Scientist: The target is 2-dehydropantoate 2-reductase from Candidatus Poseidoniales.

Target sequence: MTSLVSALDNAGLSPTWTEDISRSIWQKLLINIAINPICAISGVRNGALLENDLWEQSQELLEESLSVARASGIDISNSEMQDLLIEVVDSTSENRCSMLQDLMAGRKTEIDSLCGYVIMMGEGLGIPTPLNSMLMALVKGVEMSSQRD

Starting minibinder: SEEREEIFEEVEEILEELRELFEEAKENKDVEALEEILEILEKLIKIVEDDEVLSDKALYFYNKVDIAINKISKQ

In silico complex, binder last:
């Protein structure tokens, strides 16, 4: 442990991490949650997330996950995350998300580290996370099917 | 670009060392070591934030470590 910390210091990799690191981590997590499970299950490129039915579910999932982040002390507004999500979806509209790529390759996904993490945090905070639970179960179901193909 | 590639290659090596330490700390239920791993991962996430693949790897690993801490604390 100590030698690894020294290696980081020697590489000069100590940016302004003491400020807003938790916020930045949650922003990235929330964006991945709003995109990856839905696009992976649907088999679509990110731009399709803007379709009315998918967009509604992405927004509901984002709101549920954001409520957990805010309860854990993260100061992020819904409008900030909606703006960021739209920007990311637009700029990556032709991409298949990494979770979809994992399923197409027959690999296990990182769903436990996305939805599973939000579920765990919500449990500790007394906040229900039914959408994250549903999507985690569905992604795992697709994992079983993709590995047969 | 060459300097950036060397930094990212070093980060990948650090992530691999952390995975070995994580499995040992988890087996020993060593929460202090797990928390040190979290601190290092926080730094790595920020350092590689512009590389989507590496920052995703570090983020998912961070969450995996935090999940393990939570499981040990519930025991």

No binder here has been made or tested; all structures and binding effects are computed.

Would you expect the binder mutations L18→F + D56→S to loosen its hold on the target?

Colleague: Yes, the predicted hold loosens, so the starting design remains the parent. In binder helix 3, D56 forms a salt bridge with target K28 and a hydrogen bond to target N32. The shorter, uncharged serine only grazes them, which probably costs binding. Position 18, in helix 1, makes little contact with either side chain.

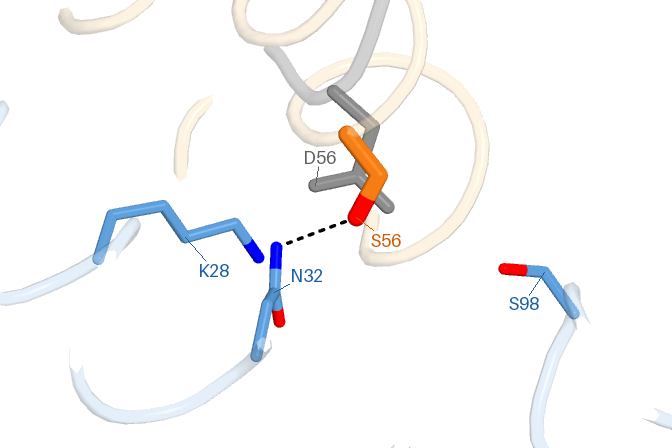
Binder D56→S beside target K28, N32 and S98, with the old side chain gray, the new one orange and target residues blue. In every panel, a dashed line is a polar contact in that particular model; only those that persist from model to model count as bonds in the text.

Scientist: I claim that E42→G + N70→Y makes a better binder than the parent. Do you agree?

Colleague: I agree, it is predicted to bind better and becomes the parent. Late in helix 3, Y70 keeps the asparagine's contact with target M120 and adds a hydrogen bond to target E123. Tyrosine suits such a spot, offering a ring for packing and a hydroxyl for bonding. Position 42, in helix 2, only brushes the target before and after, though either mutation could contribute.

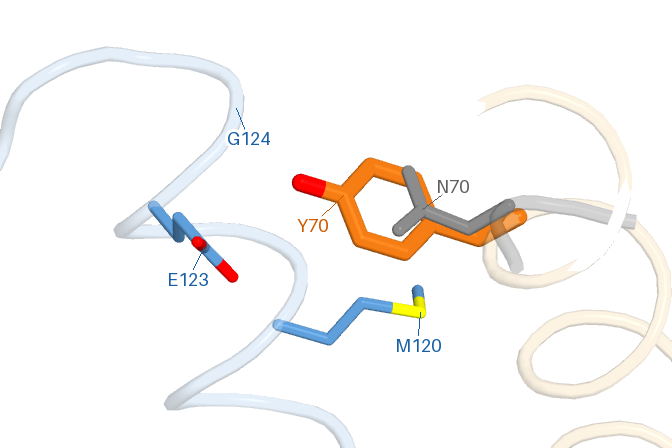
Binder N70→Y with target M120, E123 and G124.

Scientist: Does E49→Q + Y60→L sacrifice binding strength?

Colleague: Yes, predicted strength drops, and the parent stays. In helix 3, Y60 lies against target E110, S113 and L114 and hydrogen-bonds to N32. Leucine keeps the packing but loses that bond and a backbone bond to S113. Q49, in a loop, merely skims target W17 and S24, so position 60 is the likelier cause.

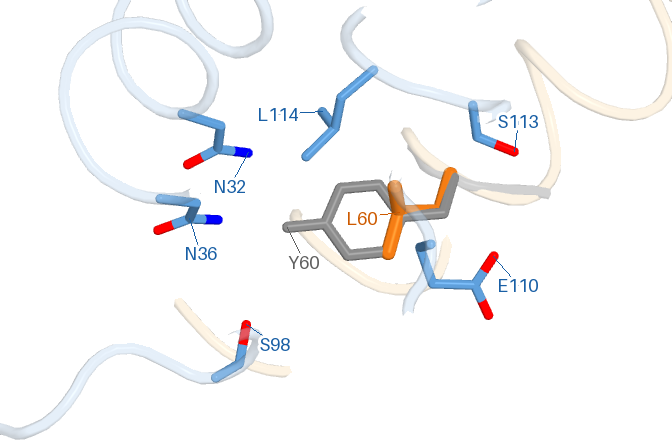
Binder Y60→L among target N32, N36, S98, E110, S113 and L114.

Scientist: If K43→I + K46→V were the only difference from the parent, would binding remain the same?

Colleague: No, predicted binding increases, and both mutations carry forward. In helix 2, position 43 trades target L8 and W17 for P15, while position 46 stays against target I21. Replacing flexible, charged lysines with compact hydrophobic residues may suit this nonpolar patch. Elsewhere, binder K64 gains a salt bridge to target E110 and Y60 loses its bond to N32, so the gain has no single clear source.

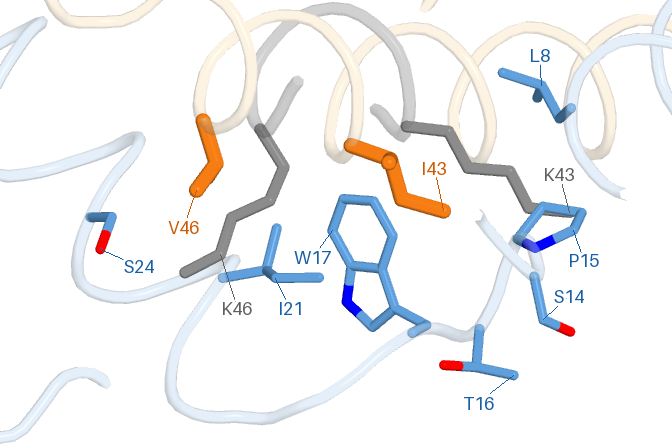
Binder K43→I + K46→V near target L8, P15, W17 and I21.

Scientist: Would you expect N63→L to loosen the hold?

Colleague: No, the modelled hold tightens, making this the new parent. In helix 3, N63 touches target S113 and Y117 and hydrogen-bonds to the S113 backbone. Leucine gives up the bond, keeps both contacts and also reaches target L29. Binder Y60 now bonds to target N32 and N36 as well. This mutation comes alone, so it earns the credit, probably because a site between leucine and tyrosine favors a hydrophobic occupant.

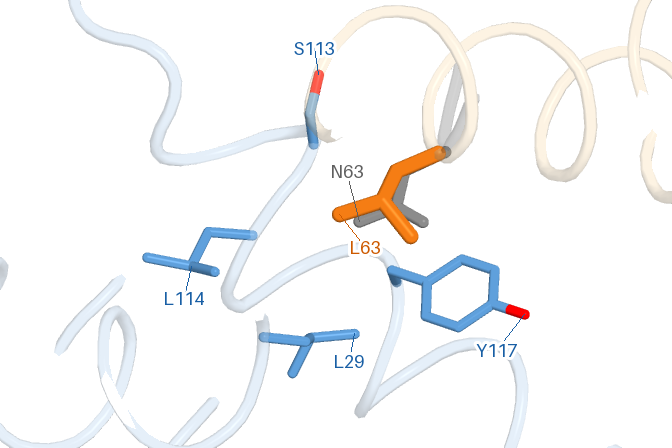
Binder N63→L with target L29, S113, L114 and Y117.

Scientist: Suppose I say E36→K + D56→N improves on the parent. Agree or disagree?

Colleague: Disagree; predicted binding is about equal, and the parent is kept. Position 36, in helix 2, has no lasting target contact either way. N56 loses the salt bridge but hydrogen-bonds to both target K28 and N32. That suggests a polar group with enough reach matters more here than the negative charge.

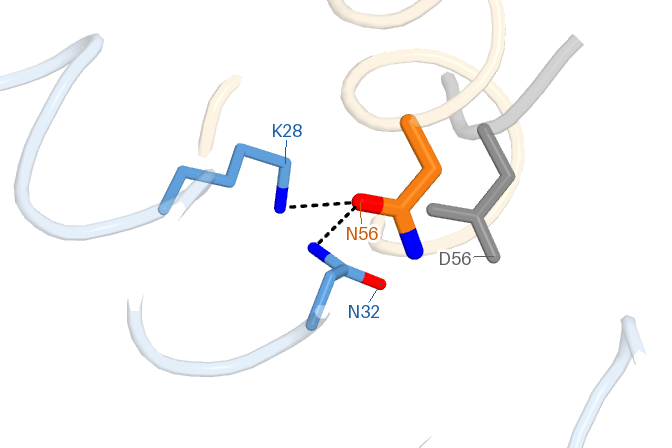
Binder D56→N beside target K28 and N32.

Scientist: Does G42→L + Y62→W give up any strength?

Colleague: Yes, computed binding is weaker, so neither is kept. L42 settles against target I21 and I25, which glycine hardly reaches. In helix 3, however, position 62 moves from target I25 to Y117, and binder Y60 loses contact with target L114. The two larger side chains may crowd this region, but their effects can't be separated.

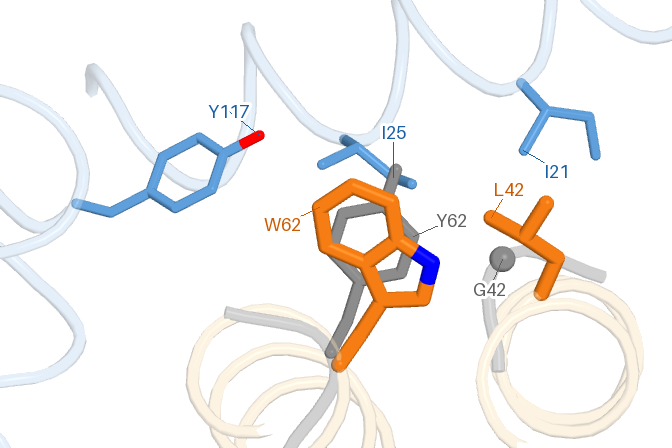
Binder G42→L + Y62→W with target I21, I25 and Y117.

Scientist: With only I43→E + D56→E changed, would binding stay the same?

Colleague: Yes, roughly, by prediction, and the parent stands. I43, which in this parent rests on target W17, gives way to a glutamate against P15 and I21. E56 leaves target K28 and N32 and hydrogen-bonds to N36 and S98 instead. The new partners may compensate for the old, and position 43 apparently need not be hydrophobic.

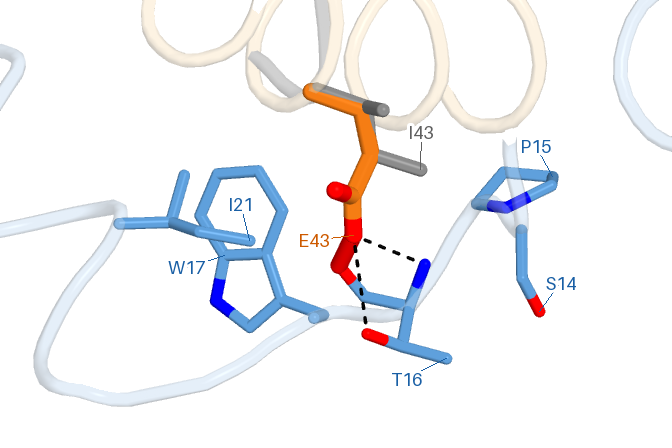
Binder I43→E near target P15, W17 and I21, with the old binder laid onto the new pose.

Scientist: Would you expect D66→E to weaken the grip?

Colleague: No, the predicted grip is essentially unchanged, and D66 stays. In helix 3, the aspartate both touches target Y117 and hydrogen-bonds to it. Glutamate, one carbon longer, keeps only the packing, so that bond seems to contribute little.

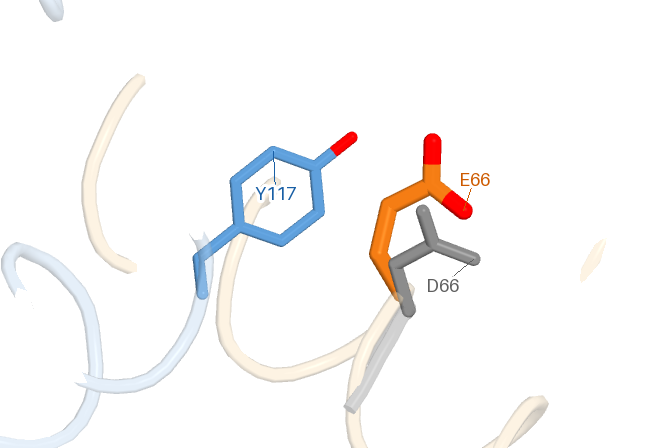
Binder D66→E against target Y117.

Scientist: My next claim is that L59→E + Y62→W beats the parent. Do you agree?

Colleague: I disagree; it is predicted to bind far worse and is dropped. In helix 3, L59 lies against target K28. E59 touches K28 and I25 without forming a salt bridge, and W62 spans target I25 and Y117. The binder shifts, losing the packing of S55 on target K28 and the bond from D56 to N32. A charge beside nonpolar I25 may be costly, though the bulky tryptophan could share the blame.

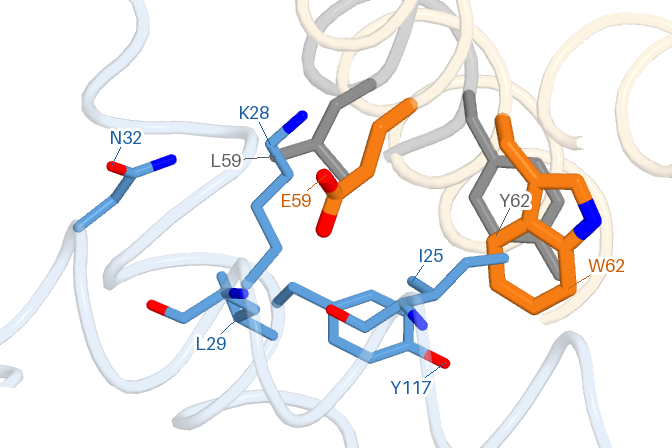
Binder L59→E + Y62→W with target I25, K28, L29, N32 and Y117.

Scientist: Does Y60→R + Y62→Q cost binding strength?

Colleague: Yes, a great deal in the prediction, so the parent remains. Y60 bonds to target N32 and N36 and packs against E110 and L114, while Y62 covers target I25. With both rings replaced by flexible polar chains, the binder has no reliable modelled placement. Lost aromatic packing is a plausible cause, but there are no trustworthy new contacts to check it against.

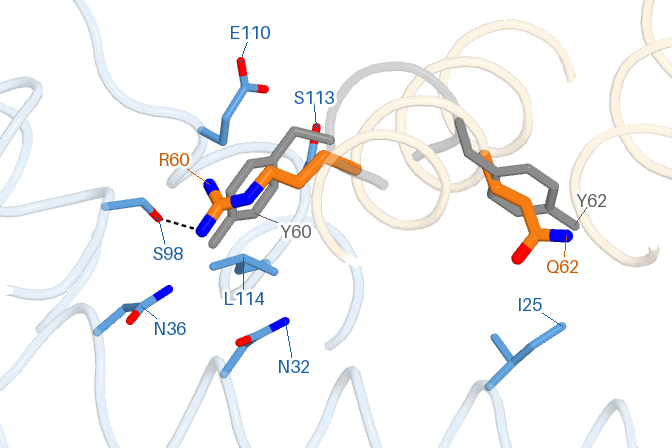
Binder Y60→R + Y62→Q with target I25, N32, N36, E110 and L114.

Scientist: If E20→P + Y62→H were the only change, would binding hold level?

Colleague: Yes, it is predicted to stay about the same, and the parent is retained. Proline can disrupt a helix, but position 20, in helix 1, makes no stable target contact before or after. H62 rests on target I25 as tyrosine does, and binder L59 gains contact with target L29. A smaller ring seems sufficient at 62.

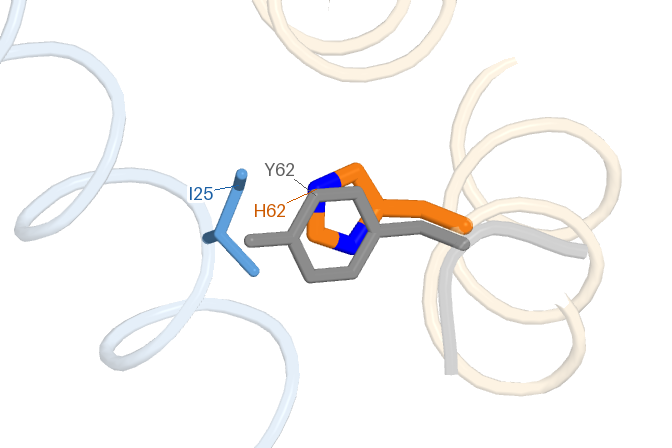
Binder Y62→H against target I25.

Scientist: Would you expect L59→I + Y60→A to loosen the hold?

Colleague: Yes, the predicted hold loosens sharply, and both are discarded. I59 still meets target K28. A60 touches target E110 and makes a backbone bond to S113, but loses N32, N36 and L114. Binder S55 also lets go of target K28, and K64 loses its salt bridge. A methyl group can't fill the tyrosine's space, which probably explains much of the loss, although isoleucine may contribute.

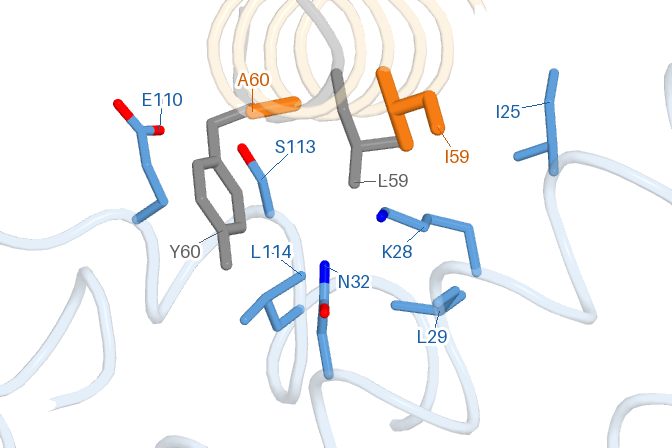
Binder L59→I + Y60→A with target K28, N32, E110, S113 and L114.

Scientist: I propose that D56→Y + Y62→H binds better than the parent. Agree or disagree?

Colleague: Disagree; modelled binding is far worse, so the parent holds. H62 stays on target I25. Y56 packs against target N32 but loses the aspartate's salt bridge and hydrogen bond, and binder S55 and Y60 lose their bonds to K28 and N32, respectively. Since H62 is tolerated alongside P20, the likelier cause is a bulky ring at 56 disturbing this polar network.

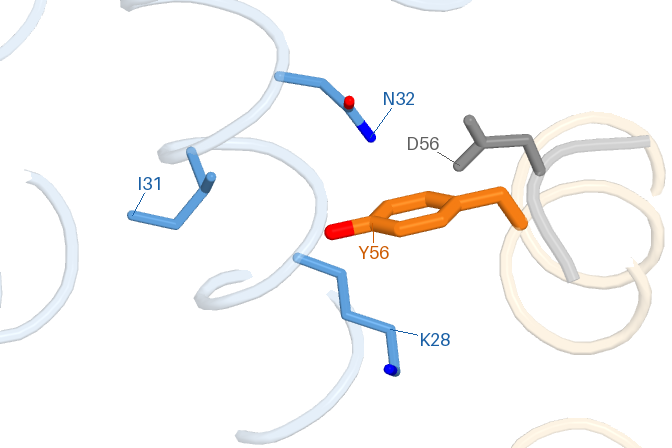
Binder D56→Y near target K28, I31 and N32.

Scientist: Does D56→P sacrifice strength?

Colleague: Yes, predicted strength falls, and D56 is kept. Proline has no polar side chain for target K28 or N32 and makes no lasting contact. Neighboring binder S55 loses K28 too, and a new salt bridge from binder K74 to target E123 doesn't make up the difference. This single mutation supports the idea that position 56 needs hydrogen bonds.

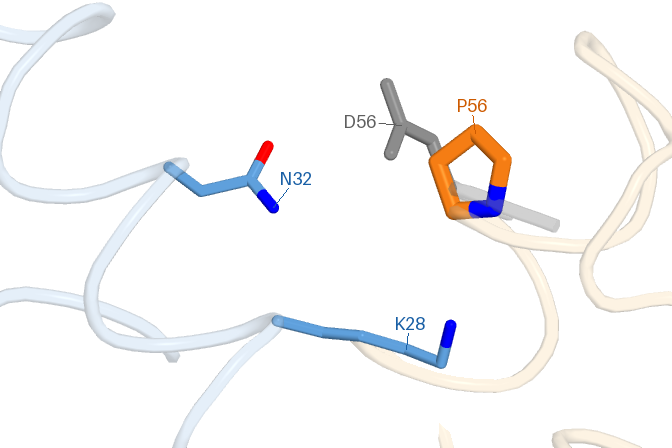
Binder D56→P beside target K28 and N32.

Scientist: If the parent differed only by I43→D + L59→Y, would binding be unchanged?

Colleague: No, predicted binding decreases greatly, and neither is adopted. D43 touches target P15 in place of W17. Y59 reaches target I25, K28 and L29 and bonds to the L29 backbone, but the binder shifts, with V46 leaving target I21 and S55 leaving K28. The larger ring may force that shift, though D43 can't be excluded. More contacts at one position need not mean a better interface.

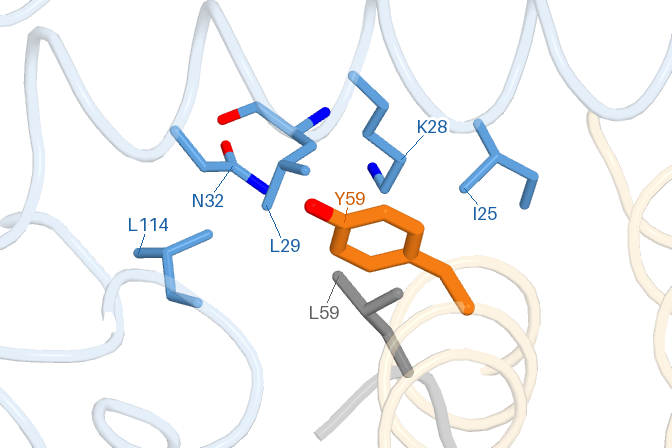
Binder L59→Y among target I25, K28, L29, N32 and L114.

Scientist: Which design is best overall?

Colleague: The one carrying E42→G + K43→I + K46→V + N63→L + N70→Y. It is predicted to bind far better than the starting design, with a confidently modelled interface.

Final sequence: SEEREEIFEEVEEILEELRELFEEAKENKDVEALEEILEILGILIVIVEDDEVLSDKALYFYLKVDIAIYKISKQ

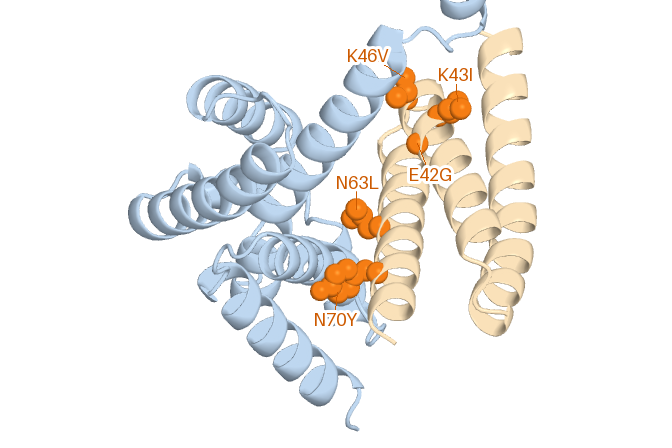
The final complex, with the target pale blue, the binder pale orange and the side chains that differ from the start as orange spheres.

Scientist: So what does this target want from a binder?

Colleague: The predictions favor an interface carried by binder helix 3. They favor S55 and a hydrogen-bonding D or N at 56 facing target K28, leucine at 59, and tyrosine at 60 joining target N32 and N36 to E110 and L114. They also favor a modest ring at 62 over target I25, and leucine at 63 between L29 and Y117, the clearest single gain. Binder K64 pairs with target E110, while I67 and Y70 cover M120 and Y70 bonds to E123. In helix 2, I43, I45 and V46 meet target W17, I25 and I21, with some latitude at 43.

They disfavor proline at 56, and probably serine or tyrosine there. Replacing L59 or Y60, or putting tryptophan at 62, also looks best avoided, though that evidence comes only from paired mutations.